The starting design was a 125-residue nanobody set against a largely helical surface of the Rab GTPase-activating protein tbc-8 from Caenorhabditis elegans. All structures and binding effects described here were computed with a model rather than measured.

Target sequence: INTKEVRRMAWPYLLGLFEWNESPESRLEQFTSQYWQDIEEWRVLEAEVRRRDEEAFRAARARKAASPVREESCDVFEDPNEPTCSQHYDRENLITLFRANLHRIDKDVERCDRNLMFFSNKDNLESLRRVMYTYVRRNLEEGYTQGMCDLLAPLLVTFEDEALTLECFSLLMLRQRGKFPQRPGMSKCLLNLRSLIQVVDPQIYALISDIDYAQALSFAFRWFLLDFKRELSYECTYKVWEVIWAAQ

Starting nanobody: EVQLVESGGRLVRTGGSLRLSCAASGFTLDYYAMGWFRQAPGKEREVVAAISRSGDSTWHADFVKGRFTISRDNAKNTVYLQMNSLKPEDTAVYYCATDFSGYYELDTPSEFDYWGQGTQVTVSS

Predicted complex (target, then binder):
């Protein structure tokens, strides 16, 4: 029995993408069509981002050639006439925000799970990058947070389908939302861990009860932030994730 | 694994020419600016040339201007340094490097994330 094939079938249901009475084929086709349409849209935006990278490269060279002066020159961003046009600000803000996110994604993708054979293949790294770009484009308000690639990568390895991976990842991120930018779910996880320690080992509990629980239990932040992904092998990670998803 | 591998360094006569290559593996060169650096014995590593991610913009240090040309072939995931009119003072280990942090300005060696192992260029009198 092929465990990977079983996971491909079950994970969309465990994550809530499909109901048990649903025909997945038509929805899968819709996801794929929408995914590539989304790519067409952000490729235009990416091209503008890369043009700005080129301008920044040239500006840095011009500063070095002209003078060692630290004085800030007038940038396009300081043009007082731009603030009077909200449409220009919305597009400029969009490009600036997307650019910052792409740079963060690029760095993390190059470092994600490099010891795994799947990601020794450059095409698979590019798949990871495309899915992450597409997710962040859909969710620019939240943007890219370090560690998102760690949550995305096992889904891509399992599904080997970019559109399905994106949809399942989006649902996973909804479950994780409280843990990433504002941490109310992280605080709950750490309080539950402290309560478990109180029951299991009262002597350790007594040692840490004088200290703020987030400080005392800081070693566990990564455990809950990434659902143990960096602490376990991929196979063990899969089993833990399936338990977490089924319990909700 | 992310790797940058330089090649093409060898012994050449003064006035000679040499082409260095830097092959990237484990990442896509298309996204990053690249630089060539050199380090002579007993000296600090210094920037020789830099090239933008597209290749449309290049920069060369004054001490090599007109003699060296940086270029890239993103389809081959490779950056080149064409070295002409070589002088004995060009003798050094040559390195390529990049910075994944989103800083595409390759001015300061201490800010680079990844370096190659280097290739020796020796210019005889």
């Amino acid at each position: 029995i092929n465990t990977k094939e079983v996971r491909r079938m079950a994970w969309p249901y465990l994550l809530g993408l499909f109901e048990w009475n649903e025909s997945p084929e038509s929805r899968l086709e819709q996801f794929t069509s929408q995914y590539w349409q989304d790519i067409e849209e952000w490729r235009v935006l990416e091209a503008e981002v890369r043009r700005r990278d080129e301008e920044a490269f040239r500006a840095a060279r011009a500063r070095k050639a002209a003078s060692p002066v630290r004085e800030e020159s007038c940038d396009v961003f300081e043009d007082p006439n731009e603030p009077t046009c909200s449409q220009h600000y919305d597009r400029e803000n969009l490009i600036t925000l997307f650019r910052a996110n792409l740079h963060r994604i690029d760095k993390d993708v190059e470092r994600c799970d490099r010891n795994l054979m799947f990601f020794s293949n450059k095409d698979n790294l590019e798949s990871l990058r495309r899915v992450m770009y597409t997710y962040v484009r859909r969710n620019l308000e939240e943007g890219y947070t370090q560690g998102m690639c760690d949550l995305l990568a096992p889904l891509l390895v399992t599904f080997e389908d970019e559109a399905l991976t994106l949809e399942c990842f989006s649902l996973l991120m909804l479950r994780q939302r409280g843990k990433f930018p504002q941490r109310p779910g992280m605080s709950k996880c750490l309080l539950n861990l402290r309560s478990l320690i109180q029951v299991v080992d009262p002597q350790i509990y007594a040692l840490i009860s004088d200290i703020d629980y987030a400080q005392a239990l800081s070693f566990a932040f990564r455990w809950f932030l990434l659902d143990f992904k960096r602490e376990l092998s991929y196979e063990c990670t899969y089993k833990v994730w399936e338990v977490i998803w089924a319990a909700q | 694994e992310v790797q940058l591998v330089e090649s093409g360094g060898r012994l050449v006569r003064t006035g000679g020419s040499l082409r260095l290559s830097c092959a990237a593996s484990g990442f896509t060169l298309d996204y990053y600016a690249m630089g060539w650096f050199r380090q002579a014995p007993g000296k600090e590593r210094e920037v020789v040339a830099a090239i933008s991610r597209s290749g449309d913009s290049t920069w060369h240090a004054d001490f090599v201007k007109g003699r060296f040309t940086i270029s890239r072939d993103n389809a081959k995931n490779t950056v080149y340094l064409q070295m002409n009119s070589l002088k004995p003072e060009d003798t050094a280990v040559y390195y390529c490097a990049t910075d994944f942090s989103g800083y595409y300005e390759l001015d300061t060696p201490s800010e680079f994330d990844y370096w190659g192992q280097g290739t020796q260029v020796t210019v005889s009198s």

Residues are numbered sequentially along each chain, not by an antibody scheme. The nanobody's CDR1 lay across target E110, K122, E126 and R129. CDR2 gathered around target F57, with binder S52, S54 and S57 hydrogen-bonding to target E54. CDR3 reached F57 as well as K107 and E110, and formed salt bridges to target arginines.

The first trial combined T28→R, G102→Y and D107→Y. Binder T28 had rested on target K122, G102 had grazed H103, and D107 had paired with R61 and touched K64. The combination scored far below the start. It could not be placed reliably on the target, so no contact explained the loss.

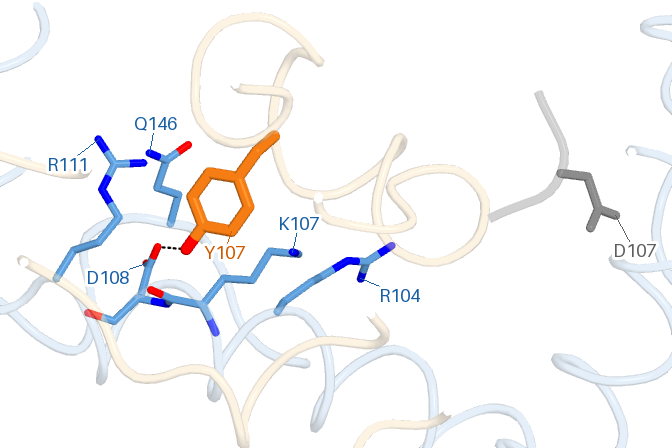
D107→Y near target K107, D108 and R111, with the old binder laid onto the new pose, the old side chain gray, the new one orange and target residues blue. Each close-up shows one of several predicted models, with close polar atoms joined by dashes; only those that persist from model to model count as bonds in the text.

Trial 2 paired Y31→W with L106→F. Binder Y31 had lain against target E126 and R129, hydrogen-bonding to the glutamate, while L106 had only brushed target R61. The pair was predicted to impair binding severely. The pose was again uncertain, and this trial alone could not separate the mutations.

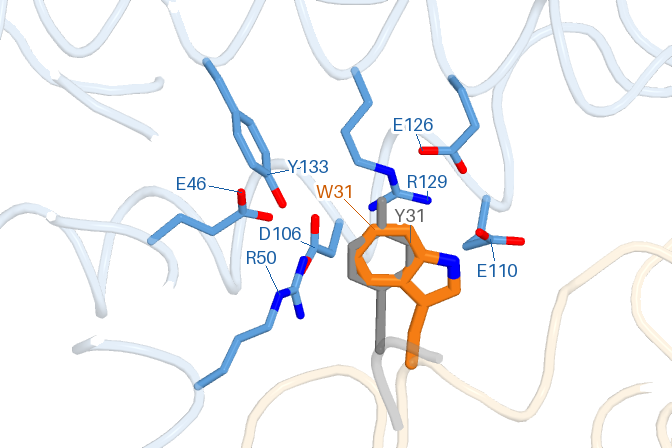
Y31→W among target residues including R50, E126 and R129.

Trial 3 made F100→W in CDR3, where the phenylalanine had leaned on target K107 and E110. Predicted affinity was essentially unchanged, and F100 stayed. Tryptophan touched the same residues, suggesting that the larger ring had little more to offer.

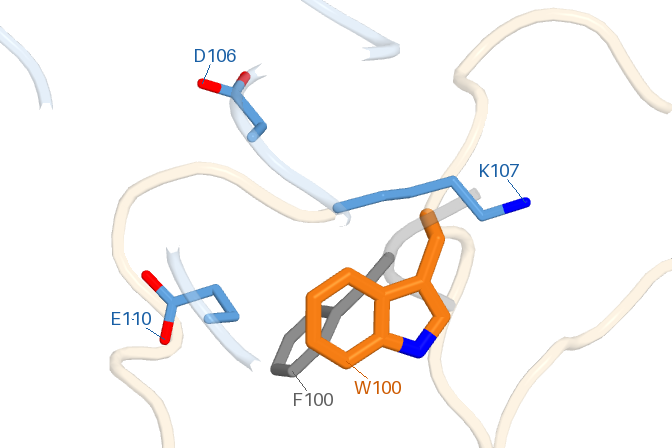
F100→W beside target D106, K107 and E110.

Trial 4 tested L106→F alone, replacing the CDR3 leucine that had skimmed target R61. It was predicted to stabilize the complex and became the best design so far. The ring lay against target F57, A60, R61 and K64, and the backbone of binder T58 gained a hydrogen bond to R61. Arginine and lysine have long hydrocarbon stems, so this charged helix face probably offered nonpolar surface that phenylalanine covered better. The result also implicated Y31→W in trial 2.

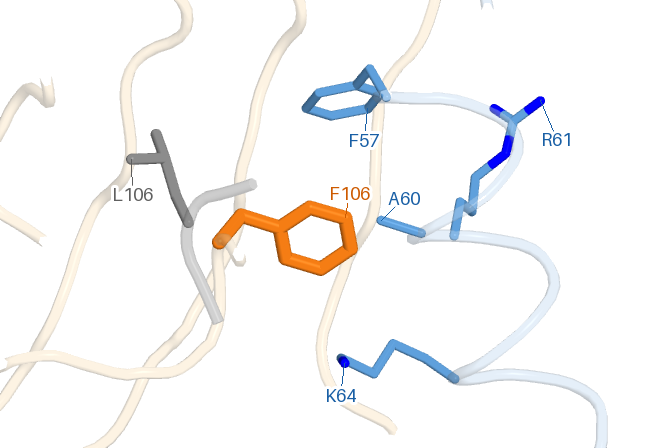
L106→F with target F57, A60, R61 and K64.

Trial 5 introduced Y104→E at a CDR3 tyrosine that had rested on target F57. The mutation was expected to reduce affinity sharply. Glutamate still reached F57 but sat against target D53 and E54, and binder F106 lost its contacts with A60 and K64. Trading an aromatic ring for a negative charge beside acidic residues was the likely cost.

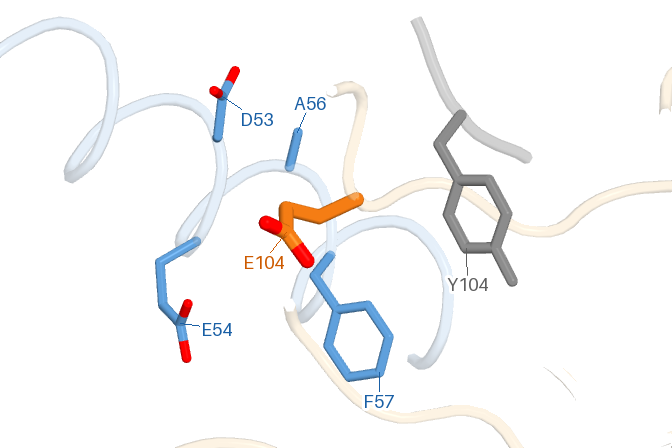
Y104→E near target D53, E54 and F57, with the old binder laid onto the new pose.

In trial 6, F100→E replaced the ring lying on target K107 and E110. This variant scored below the best design so far. The pose shifted, and E100 kept contact with K107 but not E110, while binder Y32 lost its hydrogen bond to E110. The site seemed to suit an uncharged ring, whether phenylalanine or tryptophan, that could span both charged neighbors.

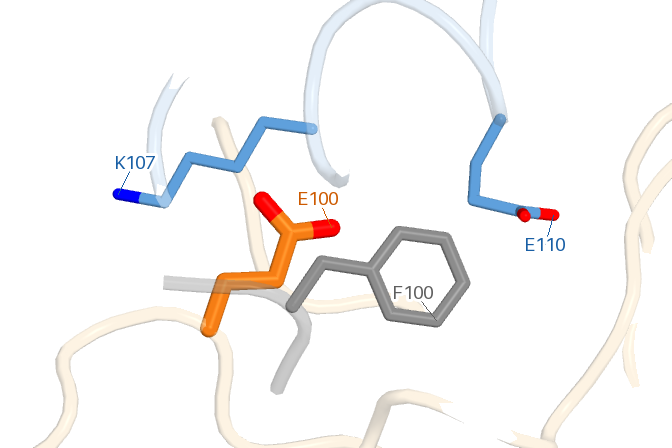
F100→E beside target K107 and E110.

Trial 7 brought together Y31→W, R53→W and D107→Y. Binder Y31 had engaged target E126 and R129, R53 had pressed against R50, and D107 by then formed a salt bridge with K64. Together the mutations were predicted to destabilize the complex. W31 touched target R50 instead of the old partners, Y107 touched K64 without the charge pair, and W53 hydrogen-bonded to E54 and the R50 backbone. The lost polar contacts may have outweighed the new ones.

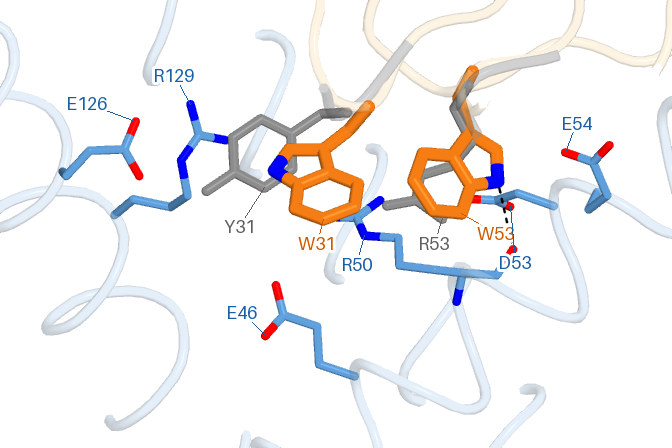
R53→W and Y31→W with target residues including R50, E54, E126 and R129.

Trial 8 placed lysines through Y31→K, A50→K and S54→K. Binder Y31 had hydrogen-bonded to target E126, A50 had touched F57, and S54 had hydrogen-bonded to E54. Predicted binding was greatly impaired, and no dependable pose emerged. Long charged side chains may have crowded sites held by small ones, but no single mutation could be blamed.

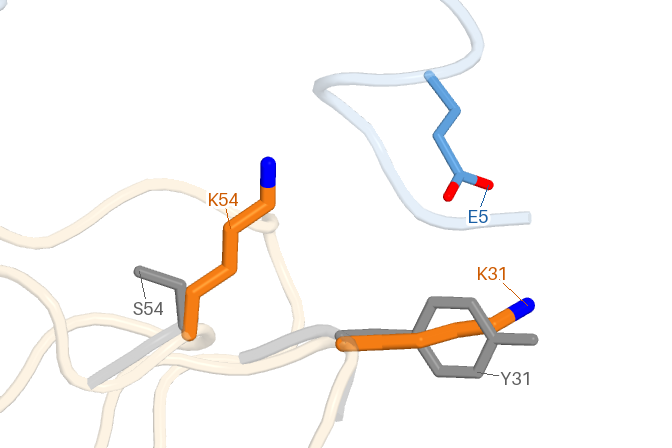
Y31→K and S54→K with target E5, the old binder laid onto the new pose.

Trial 9 isolated R53→W in CDR2, where the arginine had sat against target R50, another positive charge. The change was expected to enhance affinity and was carried forward with L106→F. Tryptophan kept the R50 contact and hydrogen-bonded to its backbone and to target E54, plausibly relieving repulsion while still covering the surface. The loss in trial 7 therefore pointed to Y31→W, D107→Y or both.

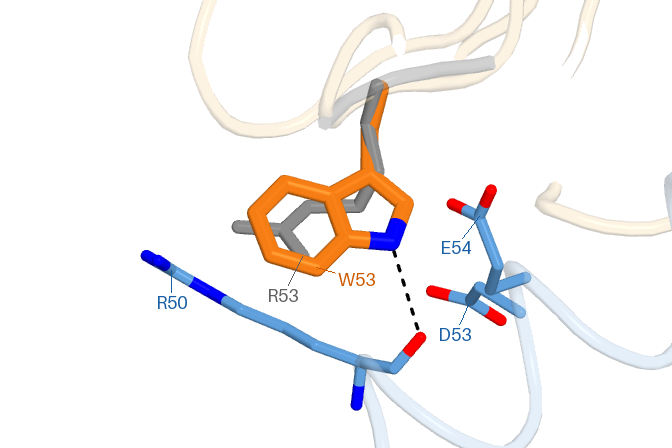
R53→W beside target R50, D53 and E54.

Trial 10 joined Y31→W and Y104→E. Binder Y31 had contacted target R50, E126 and R129, and Y104 had touched F57. The variant scored far below the best design so far. W31 lay on target E46 and R50 without the E126 hydrogen bond, while E104 left F57 and made a backbone hydrogen bond to R63. Both losses probably mattered, given the earlier results for each mutation.

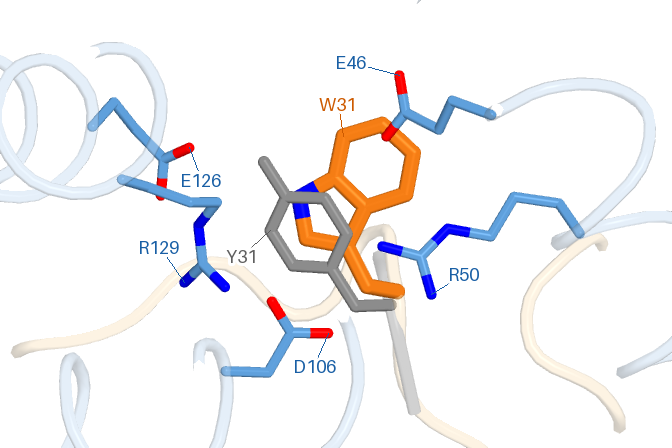
Y31→W with target E46, R50, D106, E126 and R129.

Trial 11 made T28→Y at a CDR1 threonine in only faint contact with target K122 and E126. It scored about level with the best design so far and was not kept. Tyrosine settled against both residues and hydrogen-bonded to target D123, but binder T58, W59 and F100 each lost a contact, perhaps offsetting the gain.

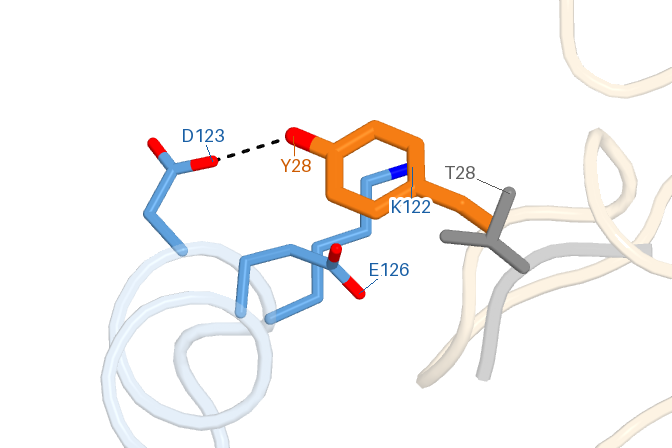
T28→Y beside target K122, D123 and E126.

In trial 12, G102→Y replaced a CDR3 glycine whose backbone had hydrogen-bonded to target R99. It was predicted to improve binding and joined the retained mutations. The ring met target D53, H103 and D106, and the tyrosine hydrogen-bonded to R50 and D106. It apparently filled space that glycine left empty, with a hydroxyl suited to the polar surroundings.

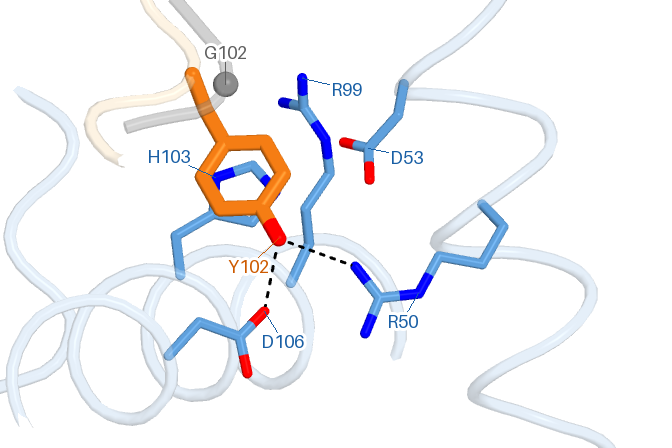
G102→Y among target R50, D53, R99, H103 and D106.

Trial 13 combined F27→Y and Y31→F in CDR1. Binder F27 had lightly touched target E110, R114 and K122, while Y31 had rested on R50 and now hydrogen-bonded to both E126 and R129. The pair was predicted to destabilize the complex strongly. Y27 lay against E110, and F31 still touched R50 and R129 but, lacking a hydroxyl, made neither hydrogen bond, a plausible source of the loss.

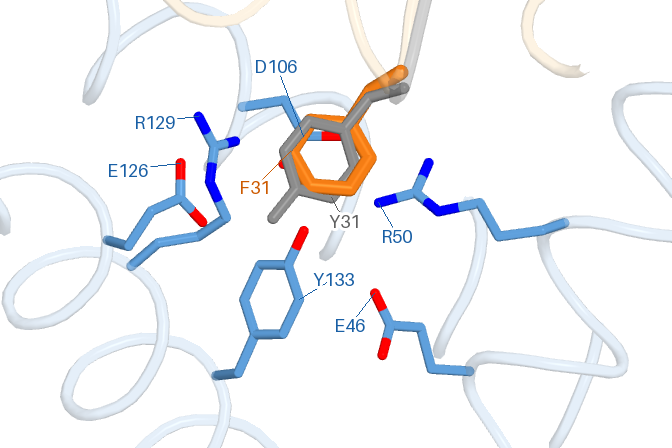
Y31→F with target residues including R50, E126 and R129.

Trial 14 made only F27→Y, at the ring that had grazed target E110, R114 and K122. It scored slightly above the best design so far and was kept. Y27 rested on E110, binder D113 gained a salt bridge to target R111, and binder Y114 hydrogen-bonded to the E110 backbone, which together may explain the small gain. The comparison singled out removal of the Y31 hydroxyl as the damaging change in trial 13.

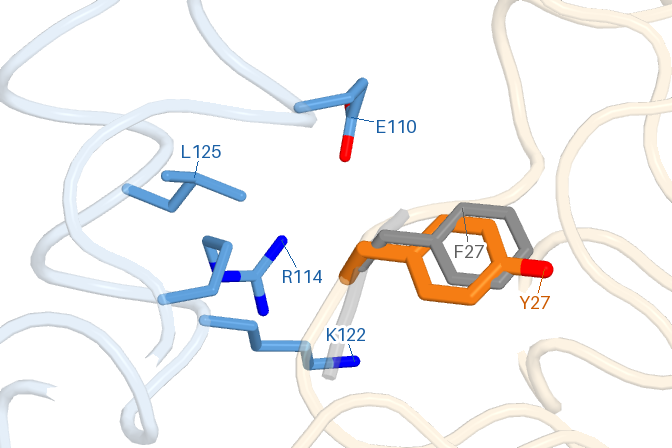
F27→Y beside target E110, R114, K122 and L125.

Trial 15 paired Y27→W with Y104→I. Binder Y27 had lain on target E110, and Y104 on A56 and F57. The mutations were expected to reduce affinity greatly. W27 still touched E110, but I104 only brushed target A66, and binder Y102 lost its hydrogen bonds to R50 and D106. Loss of the ring at 104 was the likelier cause, although neither mutation was tested alone.

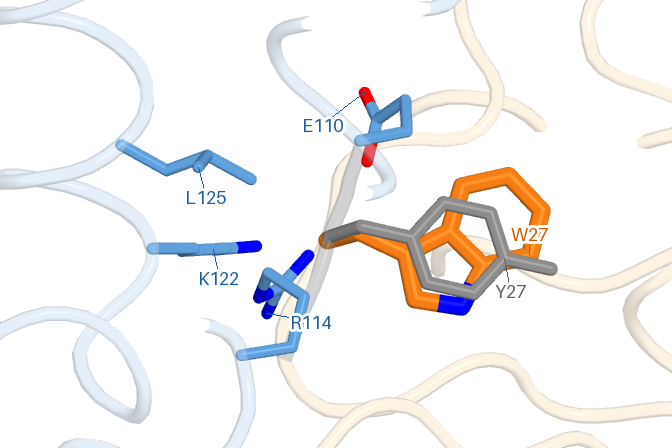
Y27→W beside target E110, R114, K122 and L125.

The best design overall carried F27→Y, R53→W, G102→Y and L106→F. It scored far above the start, and its interface was predicted with confidence.

Final nanobody: EVQLVESGGRLVRTGGSLRLSCAASGYTLDYYAMGWFRQAPGKEREVVAAISWSGDSTWHADFVKGRFTISRDNAKNTVYLQMNSLKPEDTAVYYCATDFSYYYEFDTPSEFDYWGQGTQVTVSS

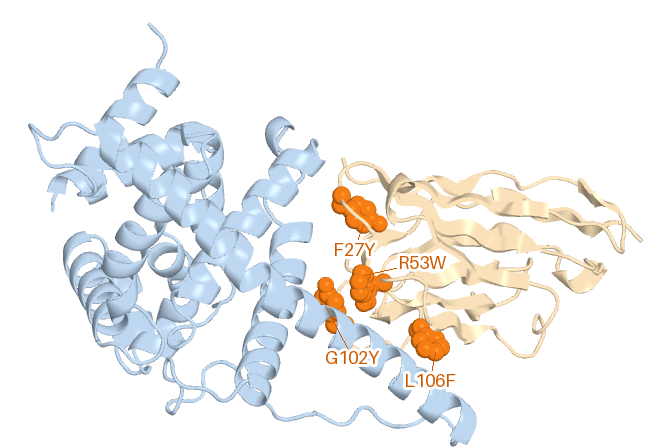
The whole final complex, with the target pale blue, the binder pale orange and side chains that differ from the start as orange spheres.

For this target, the predictions favored aromatic side chains spread over a highly charged surface. Binder Y104 and F106 covered the patch around target F57, W53 suited the spot beside R50 better than a positive charge, and either phenylalanine or tryptophan served at 100 against E110. Tyrosine was favored where polar partners were close: above all at 31, with target E126 and R129, also at 102, with R50 and D106, and slightly at 27. Small residues completed the modelled interface, with binder A33 and A50 against F57 and serines 52, 54 and 57 bonding to E54, though none was varied alone. The predictions argued against glutamate at 100 or 104 and against replacing Y31, even with another aromatic residue.